Student: The target is a putative transcriptional regulator containing CBS domains, from Thermotogales: MQNLKVKDFMTYDLTFVFENDTVEEVIEILNKTGLSGLCVVDTDLKVVGFVSEDDIIKACLPSYFNLLQTAAFLPDTNLFIKNLKNIAKEPIGKYATKPVFTVKPNDTLLYVSDMIMRKGYRIIPVVDVNNVLLGYVTRAAILQSAINIEIPGEV

The starting design is an 85-residue minibinder: SRDAEIMRELGEEVIEENNLPEEDAEKLRSLIEKLLNAETEVERHEYSGRLMVFLHGVKHSAKTEEAKQAVLNLVYFVLDWVASQ

Folding the sequences together gives this model.
């Protein structure tokens, strides 16, 4: 009896983008898939980044958010839209999080659960020894696998 | 199967909309057939990855929105299809 491994509960249902895909193309993929984030890979399918809806939104928000307390609220929607249009054709690699936290198929459920709990990850890429994307693991998949694989002798 | 027919049709749309040279058209068709005939998850992920790299190159060179959309239609279908296997 061993701890569950990532390979026991990971998904092989890959969604990824390349570094030179544009911001607008990545937005379309996020919208069509319903995912909150995507792995960014190079042409060897090695993970080089991760991009979320939050990363794109943050890129379009002014850093002076606190100034809204003292000034009339006027062009924040227009500024967001302008900034989004300004970056829409840029390569997504400029806005991706680097380095990317990844796990391996033989990592334990406990290790991954600890990282999810402590760091707040919702989805974690799974890679091989060469950093090639194999799939990903989610909070829901961890919980579903754990509850379904409880040791029968205890019940 | 119906999904295999759809994937092949989307591949032909990529070829037509992007005016792919016959050499590239045959490579795309071959990757599609290898993906459809894959017997293991390892083979499916390998061939889908190679197909995605090929389609990335086609999309980057696409000259019209219709050409790009044809590529994206195939990309999305392949992702959904692999997930359902």
């Amino acid at each position: 009896m061993q701890n569950l491994k990532v390979k026991d509960f990971m998904t092989y249902d890959l969604t990824f983008v390349f570094e030179n895909d544009t911001v607008e193309e990545v937005i379309e993929i996020l919208n069509k898939t319903g995912l909150s984030g995507l792995c960014v890979v190079d042409t060897d399918l090695k993970v080089v980044g991760f991009v979320s809806e939050d990363d794109i939104i943050k890129a379009c928000l002014p850093s002076y958010f606190n100034l809204l307390q003292t000034a009339a609220f006027l062009p924040d929607t227009n500024l967001f839209i302008k900034n989004l249009k300004n970056i829409a054709k840029e390569p997504i690699g400029k806005y991706a999080t680097k380095p990317v936290f990844t796990v391996k198929p033989n990592d334990t459920l406990l290790y991954v659960s600890d990282m999810i709990m402590r760091k707040g990850y919702r989805i974690i890429p799974v890679v091989d020894v060469n950093n090639v994307l194999l799939g990903y693991v989610t909070r829901a998949a961890i919980l579903q696998s754990a509850i379904n694989i409880e040791i029968p002798g205890e019940v | 199967s119906r999904d295999a027919e759809i994937m092949r049709e989307l591949g032909e749309e990529v070829i037509e909309e992007n005016n792919l040279p016959e050499e590239d058209a045959e490579k795309l068709r071959s990757l599609i057939e290898k993906l459809l005939n894959a017997e293991t998850e390892v083979e499916r992920h390998e061939y889908s990855g190679r197909l995605m790299v090929f389609l990335h190159g086609v999309k980057h060179s696409a000259k019209t929105e219709e050409a790009k959309q044809a590529v994206l239609n195939l990309v999305y279908f392949v992702l959904d299809w692999v997930a359902s296997q």

How does it sit on the target?

Tutor: This helical binder starts with no reliably predicted placement. Every structure and effect on binding here is computed, not measured.

Student: The first candidate mutates the binder with K59I and L72H. What happens?

Tutor: Computed binding goes down, so the start remains the working design. Helix 3 loses a positive charge and helix 4 a hydrophobic side chain, but neither version docks reliably enough for contacts to explain the result.

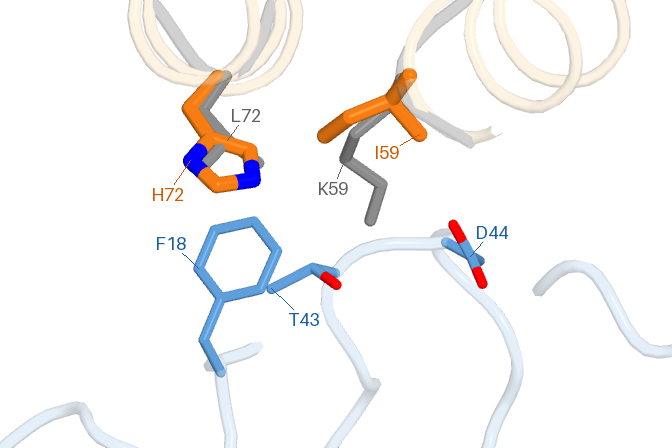
K59I and L72H near target F18, T43 and D44, with the old binder overlaid on the new pose; old side chains are gray, new ones orange and target residues blue. In every panel, a dashed line is a polar contact in that particular model; a bond that most other predictions lack is treated as absent in the text.

Student: What about K68Y?

Tutor: It is predicted to be helpful and becomes the working design. The tyrosine, on helix 4, hydrogen-bonds to target E25. Its rigid ring may present the hydroxyl to that carboxylate more steadily than a flexible lysine presents its amine.

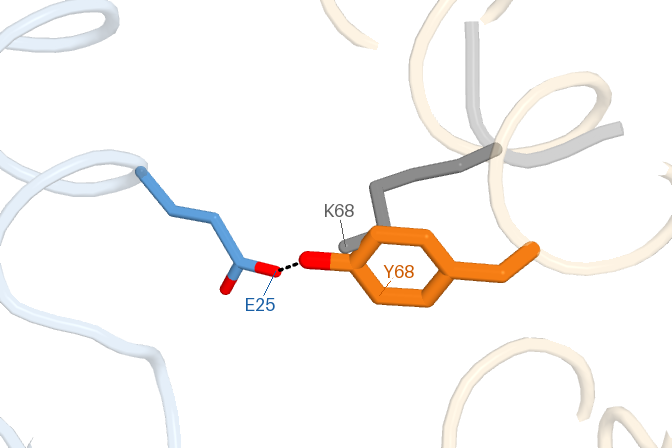
K68Y beside target E25.

Student: And Y76H with D80E?

Tutor: Computed binding falls sharply, so neither stays. On helix 4, Y76 rests against target E28 and K32, while D80 forms a salt bridge with that lysine. The candidate has no dependable pose; the smaller ring, the longer acid or both could be responsible.

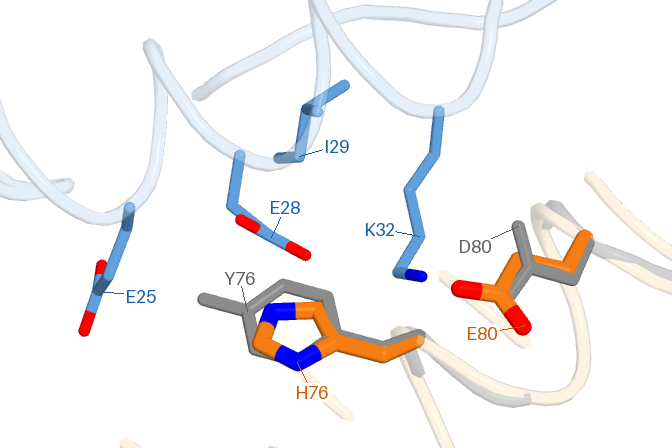
Y76H and D80E overlaid on the earlier pose, with target E25, E28, I29 and K32.

Student: How do M52V and K59R fare?

Tutor: The pair is predicted to be very harmful. On helix 3, M52 lies against target F16, and K59 forms salt bridges with target D21 and E25. Placement now becomes uncertain. Valine may lack methionine's reach, while arginine keeps the charge but changes its geometry.

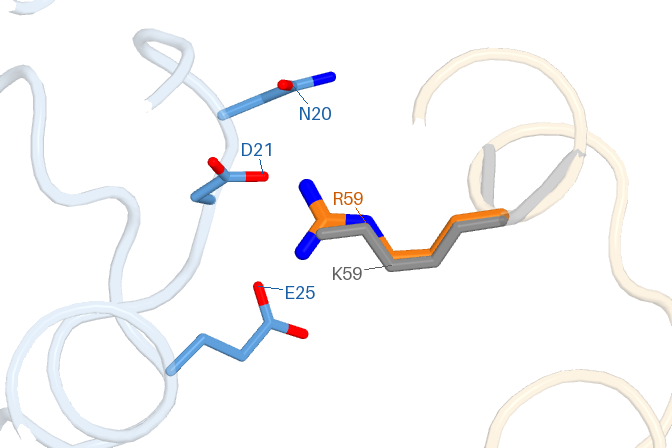
K59R on the earlier pose, with target N20, D21 and E25.

Student: What do H60E and L79V do?

Tutor: Computed binding goes up greatly, and both join the working design. Binder position 60 grazes target N20 before and after. L79 packs against target I29, whereas the smaller valine only brushes target I29, K32 and T33. Binder K59 loses its packing on target E25, and D80 its salt bridge. These contacts don't explain the gain, and neither mutation can take sole credit.

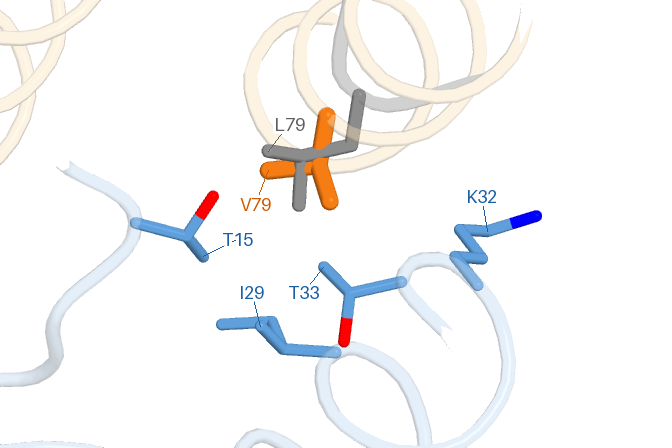
L79V among target T15, I29, K32 and T33.

Student: Next, H45N with G49E?

Tutor: Computed binding drops steeply, and the pose becomes unreliable. On helix 3, H45 nestles against target loop residues Y12, D13 and L14, and G49 skims target F16. Asparagine offers less packing surface, and glutamate may crowd a greasy spot with charge.

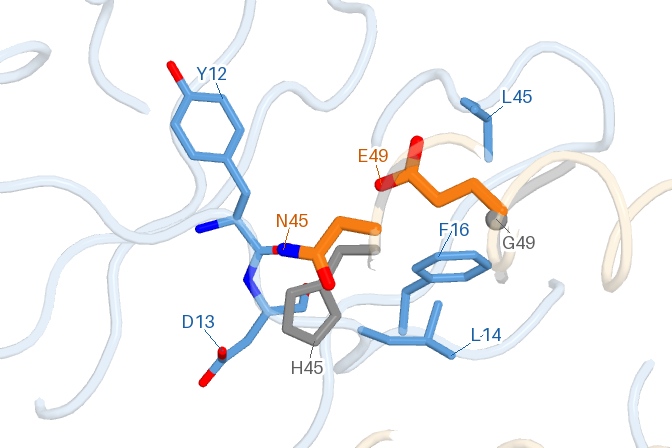
H45N and G49E with target Y12, D13, L14, F16 and L45.

Student: And L72F?

Tutor: It is predicted to be strongly harmful. Leucine fits against target E25, but phenylalanine only glances off target E28. Binder H45 also leaves target D13 for target L133 and L134, suggesting that the bulky ring shifts the binder.

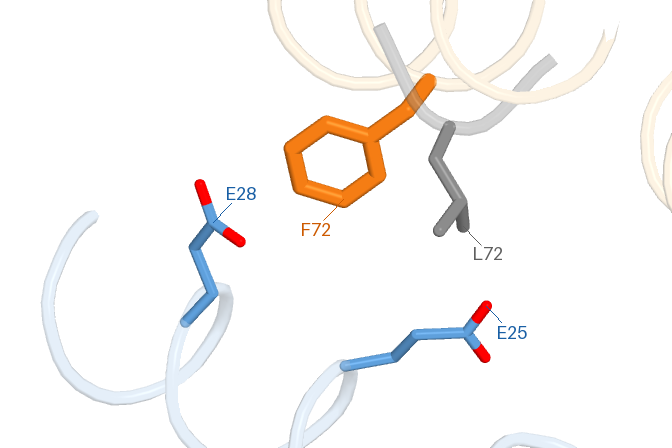
L72F near target E25 and E28.

Student: What comes of H45Y?

Tutor: It is predicted to be harmless but no advance, so histidine stays. Tyrosine keeps the packing against target D13 while losing that against target Y12 and L14. Perhaps either flat ring is enough here.

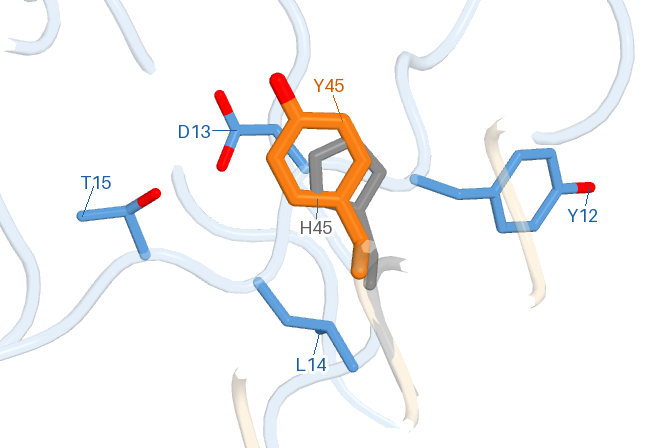
H45Y with target Y12, D13, L14 and T15.

Student: How about D80Y?

Tutor: Computed binding goes down. Aspartate leans against target K32, which tyrosine hardly reaches. Even without a salt bridge, a negative charge probably suits the neighborhood of that lysine.

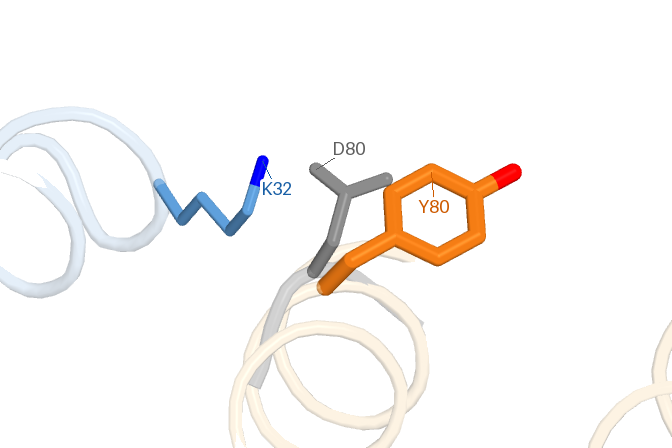
D80Y beside target K32.

Student: And E60L?

Tutor: This mutation is predicted to be harmful. Both side chains only graze target N20. Binder H56 gains a hydrogen bond to that asparagine, but binder H45 and Y68 lose packing on target D13 and E25, respectively. Leucine may suit this polar edge poorly.

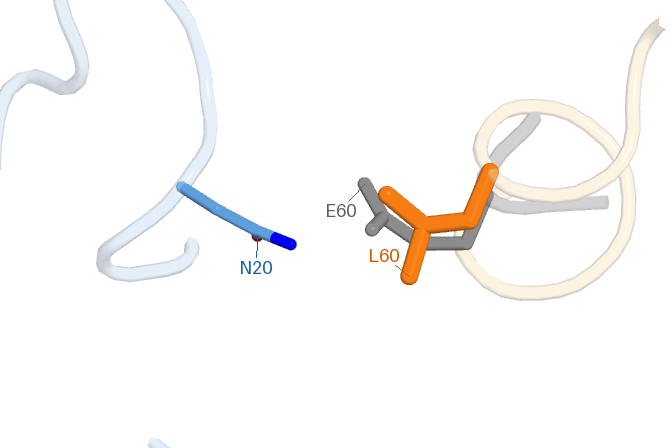
E60L beside target N20.

Student: What does A83S change?

Tutor: Computed binding holds about level, and alanine stays. Serine keeps the faint contacts with target K32 and T33 and adds one with target D13, while binder V79 settles against target T15. This peripheral position seems to accept either small residue.

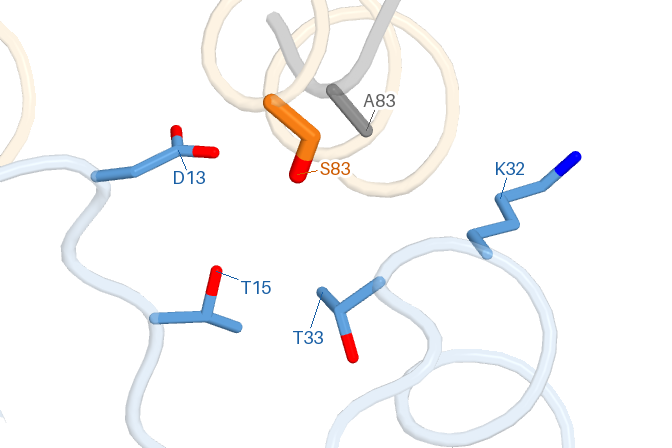
A83S near target D13, T15, K32 and T33.

Student: What about E41H with V79L?

Tutor: Together they are predicted to be very harmful. Unlike E41, H41 packs against target Y12. L79 regains its packing on target I29, and binder D80 its salt bridge, yet binder Y68 and Y76 lose packing on target E25 and I29, respectively. Leucine may compete with Y76 for space, though its effect isn't isolated. New contacts can come at the expense of others.

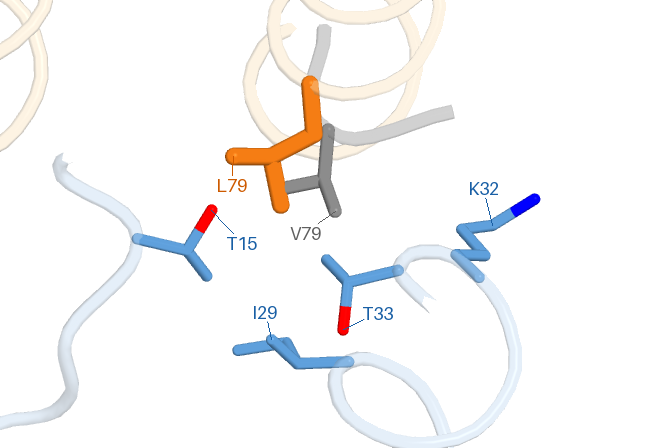
V79L among target T15, I29, K32 and T33.

Student: And V42K with H56R?

Tutor: Computed binding goes far down, with no trustworthy pose. In the working design, V42 meets target Y12 and H56 meets target F18. Long, positively charged side chains may fit these aromatic surfaces less snugly.

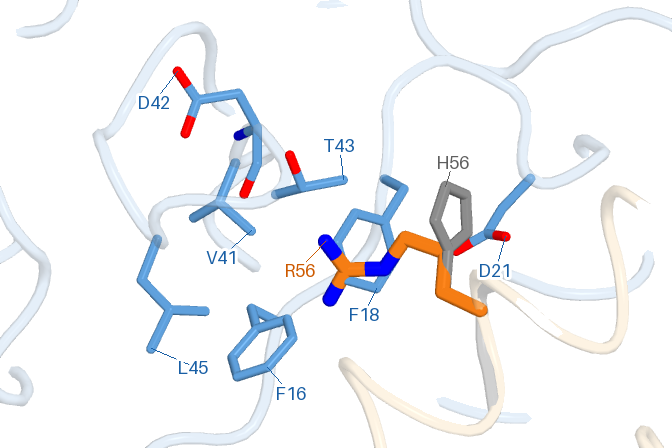
H56R on the earlier pose, with target F16, F18, D21, V41, D42, T43 and L45.

Student: How does the candidate with E46R and Y68N do?

Tutor: It is predicted to be severely harmful, and its placement is uncertain. E46 only brushes target L14, whereas Y68 both hydrogen-bonds to and packs against target E25. Asparagine is probably too short for that job, although the charge reversal at 46 could also matter.

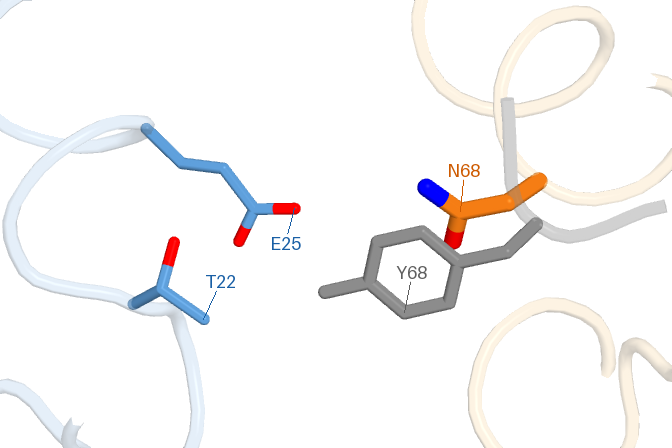
Y68N near target T22 and E25.

Student: What follows from H45E and V75I?

Tutor: Computed binding plunges, leaving no reliable pose. H45 lies against target Y12, D13 and L14, where glutamate would bring like charges together. That is a plausible cause, since V75 has no consistent target contact, but isoleucine could also disturb the binder's own packing.

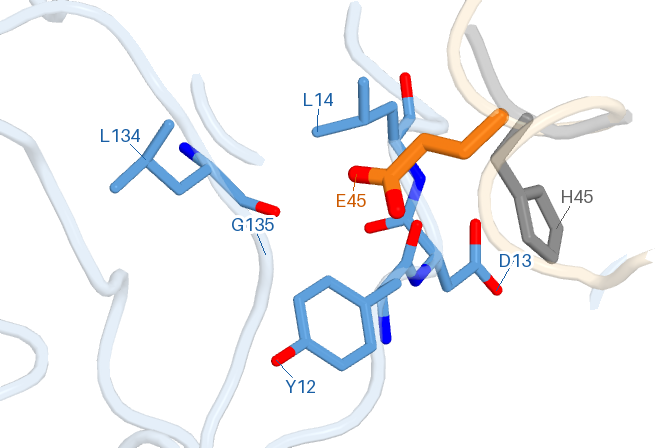
H45E on the earlier pose, with target Y12, D13, L14, L134 and G135.

Student: And G49A with M52R?

Tutor: Computed binding goes up, and both are kept. Where glycine merely skims target F16, alanine packs against target L14 and F16. Arginine preserves methionine's packing on that phenylalanine and adds a hydrogen bond to its backbone. Filling a small gap, steadying the helix with alanine and adding a polar anchor could each contribute.

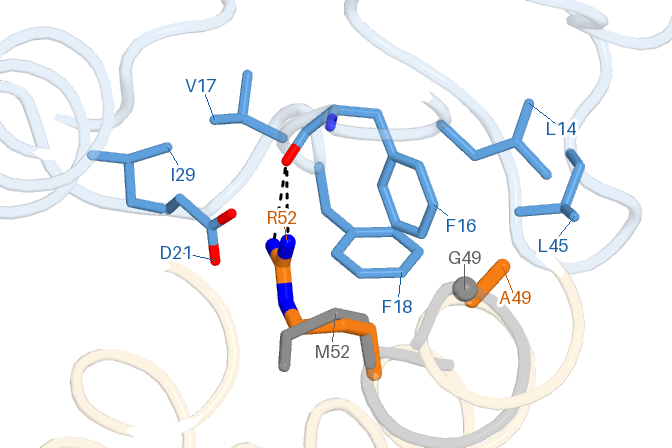
M52R and G49A with target L14, F16, V17, F18, D21, I29 and L45.

Student: Which design comes out best overall?

Tutor: The one carrying G49A, M52R, H60E, K68Y and L79V. Its predicted binding is far better than the start's, and its interface is confidently modelled: SRDAEIMRELGEEVIEENNLPEEDAEKLRSLIEKLLNAETEVERHEYSARLRVFLHGVKESAKTEEAYQAVLNLVYFVVDWVASQ

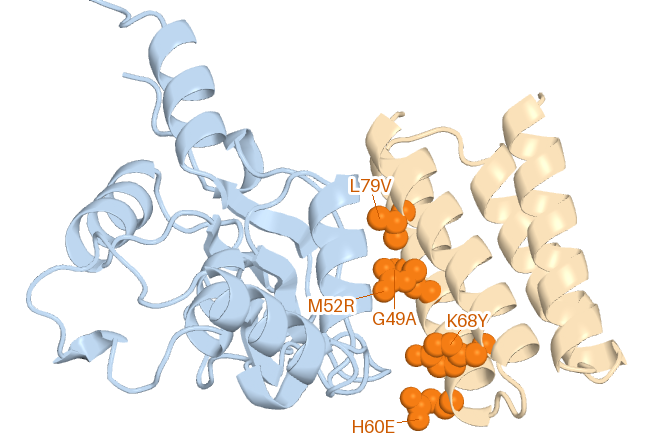
The final complex, with the target pale blue, the binder pale orange and side chains that differ from the start as orange spheres.

Student: So what does this target want from a binder?

Tutor: Along binder helix 3, the predictions favor close packing against the target's loops: a ring at 45 against target Y12 to L14, alanine at 49 and arginine at 52 on target F16, valine at 53 on target L45, and histidine at 56 on target F18. Polar contacts follow, with lysine at 59 pairing with target D21 and E25, and glutamate at 60 now hydrogen-bonding to target N20.

On helix 4, they favor tyrosine at 68 and leucine at 72 against target E25, tyrosine at 76 across target E28, I29 and K32, a compact valine at 79, and aspartate at 80 beside target K32.

They disfavor phenylalanine at 72, tyrosine at 80 and leucine at 60. Less certainly, because these mutations come in pairs, they also argue against acids at 45 or 49 and against shrinking the side chains at 52, 68 or 76.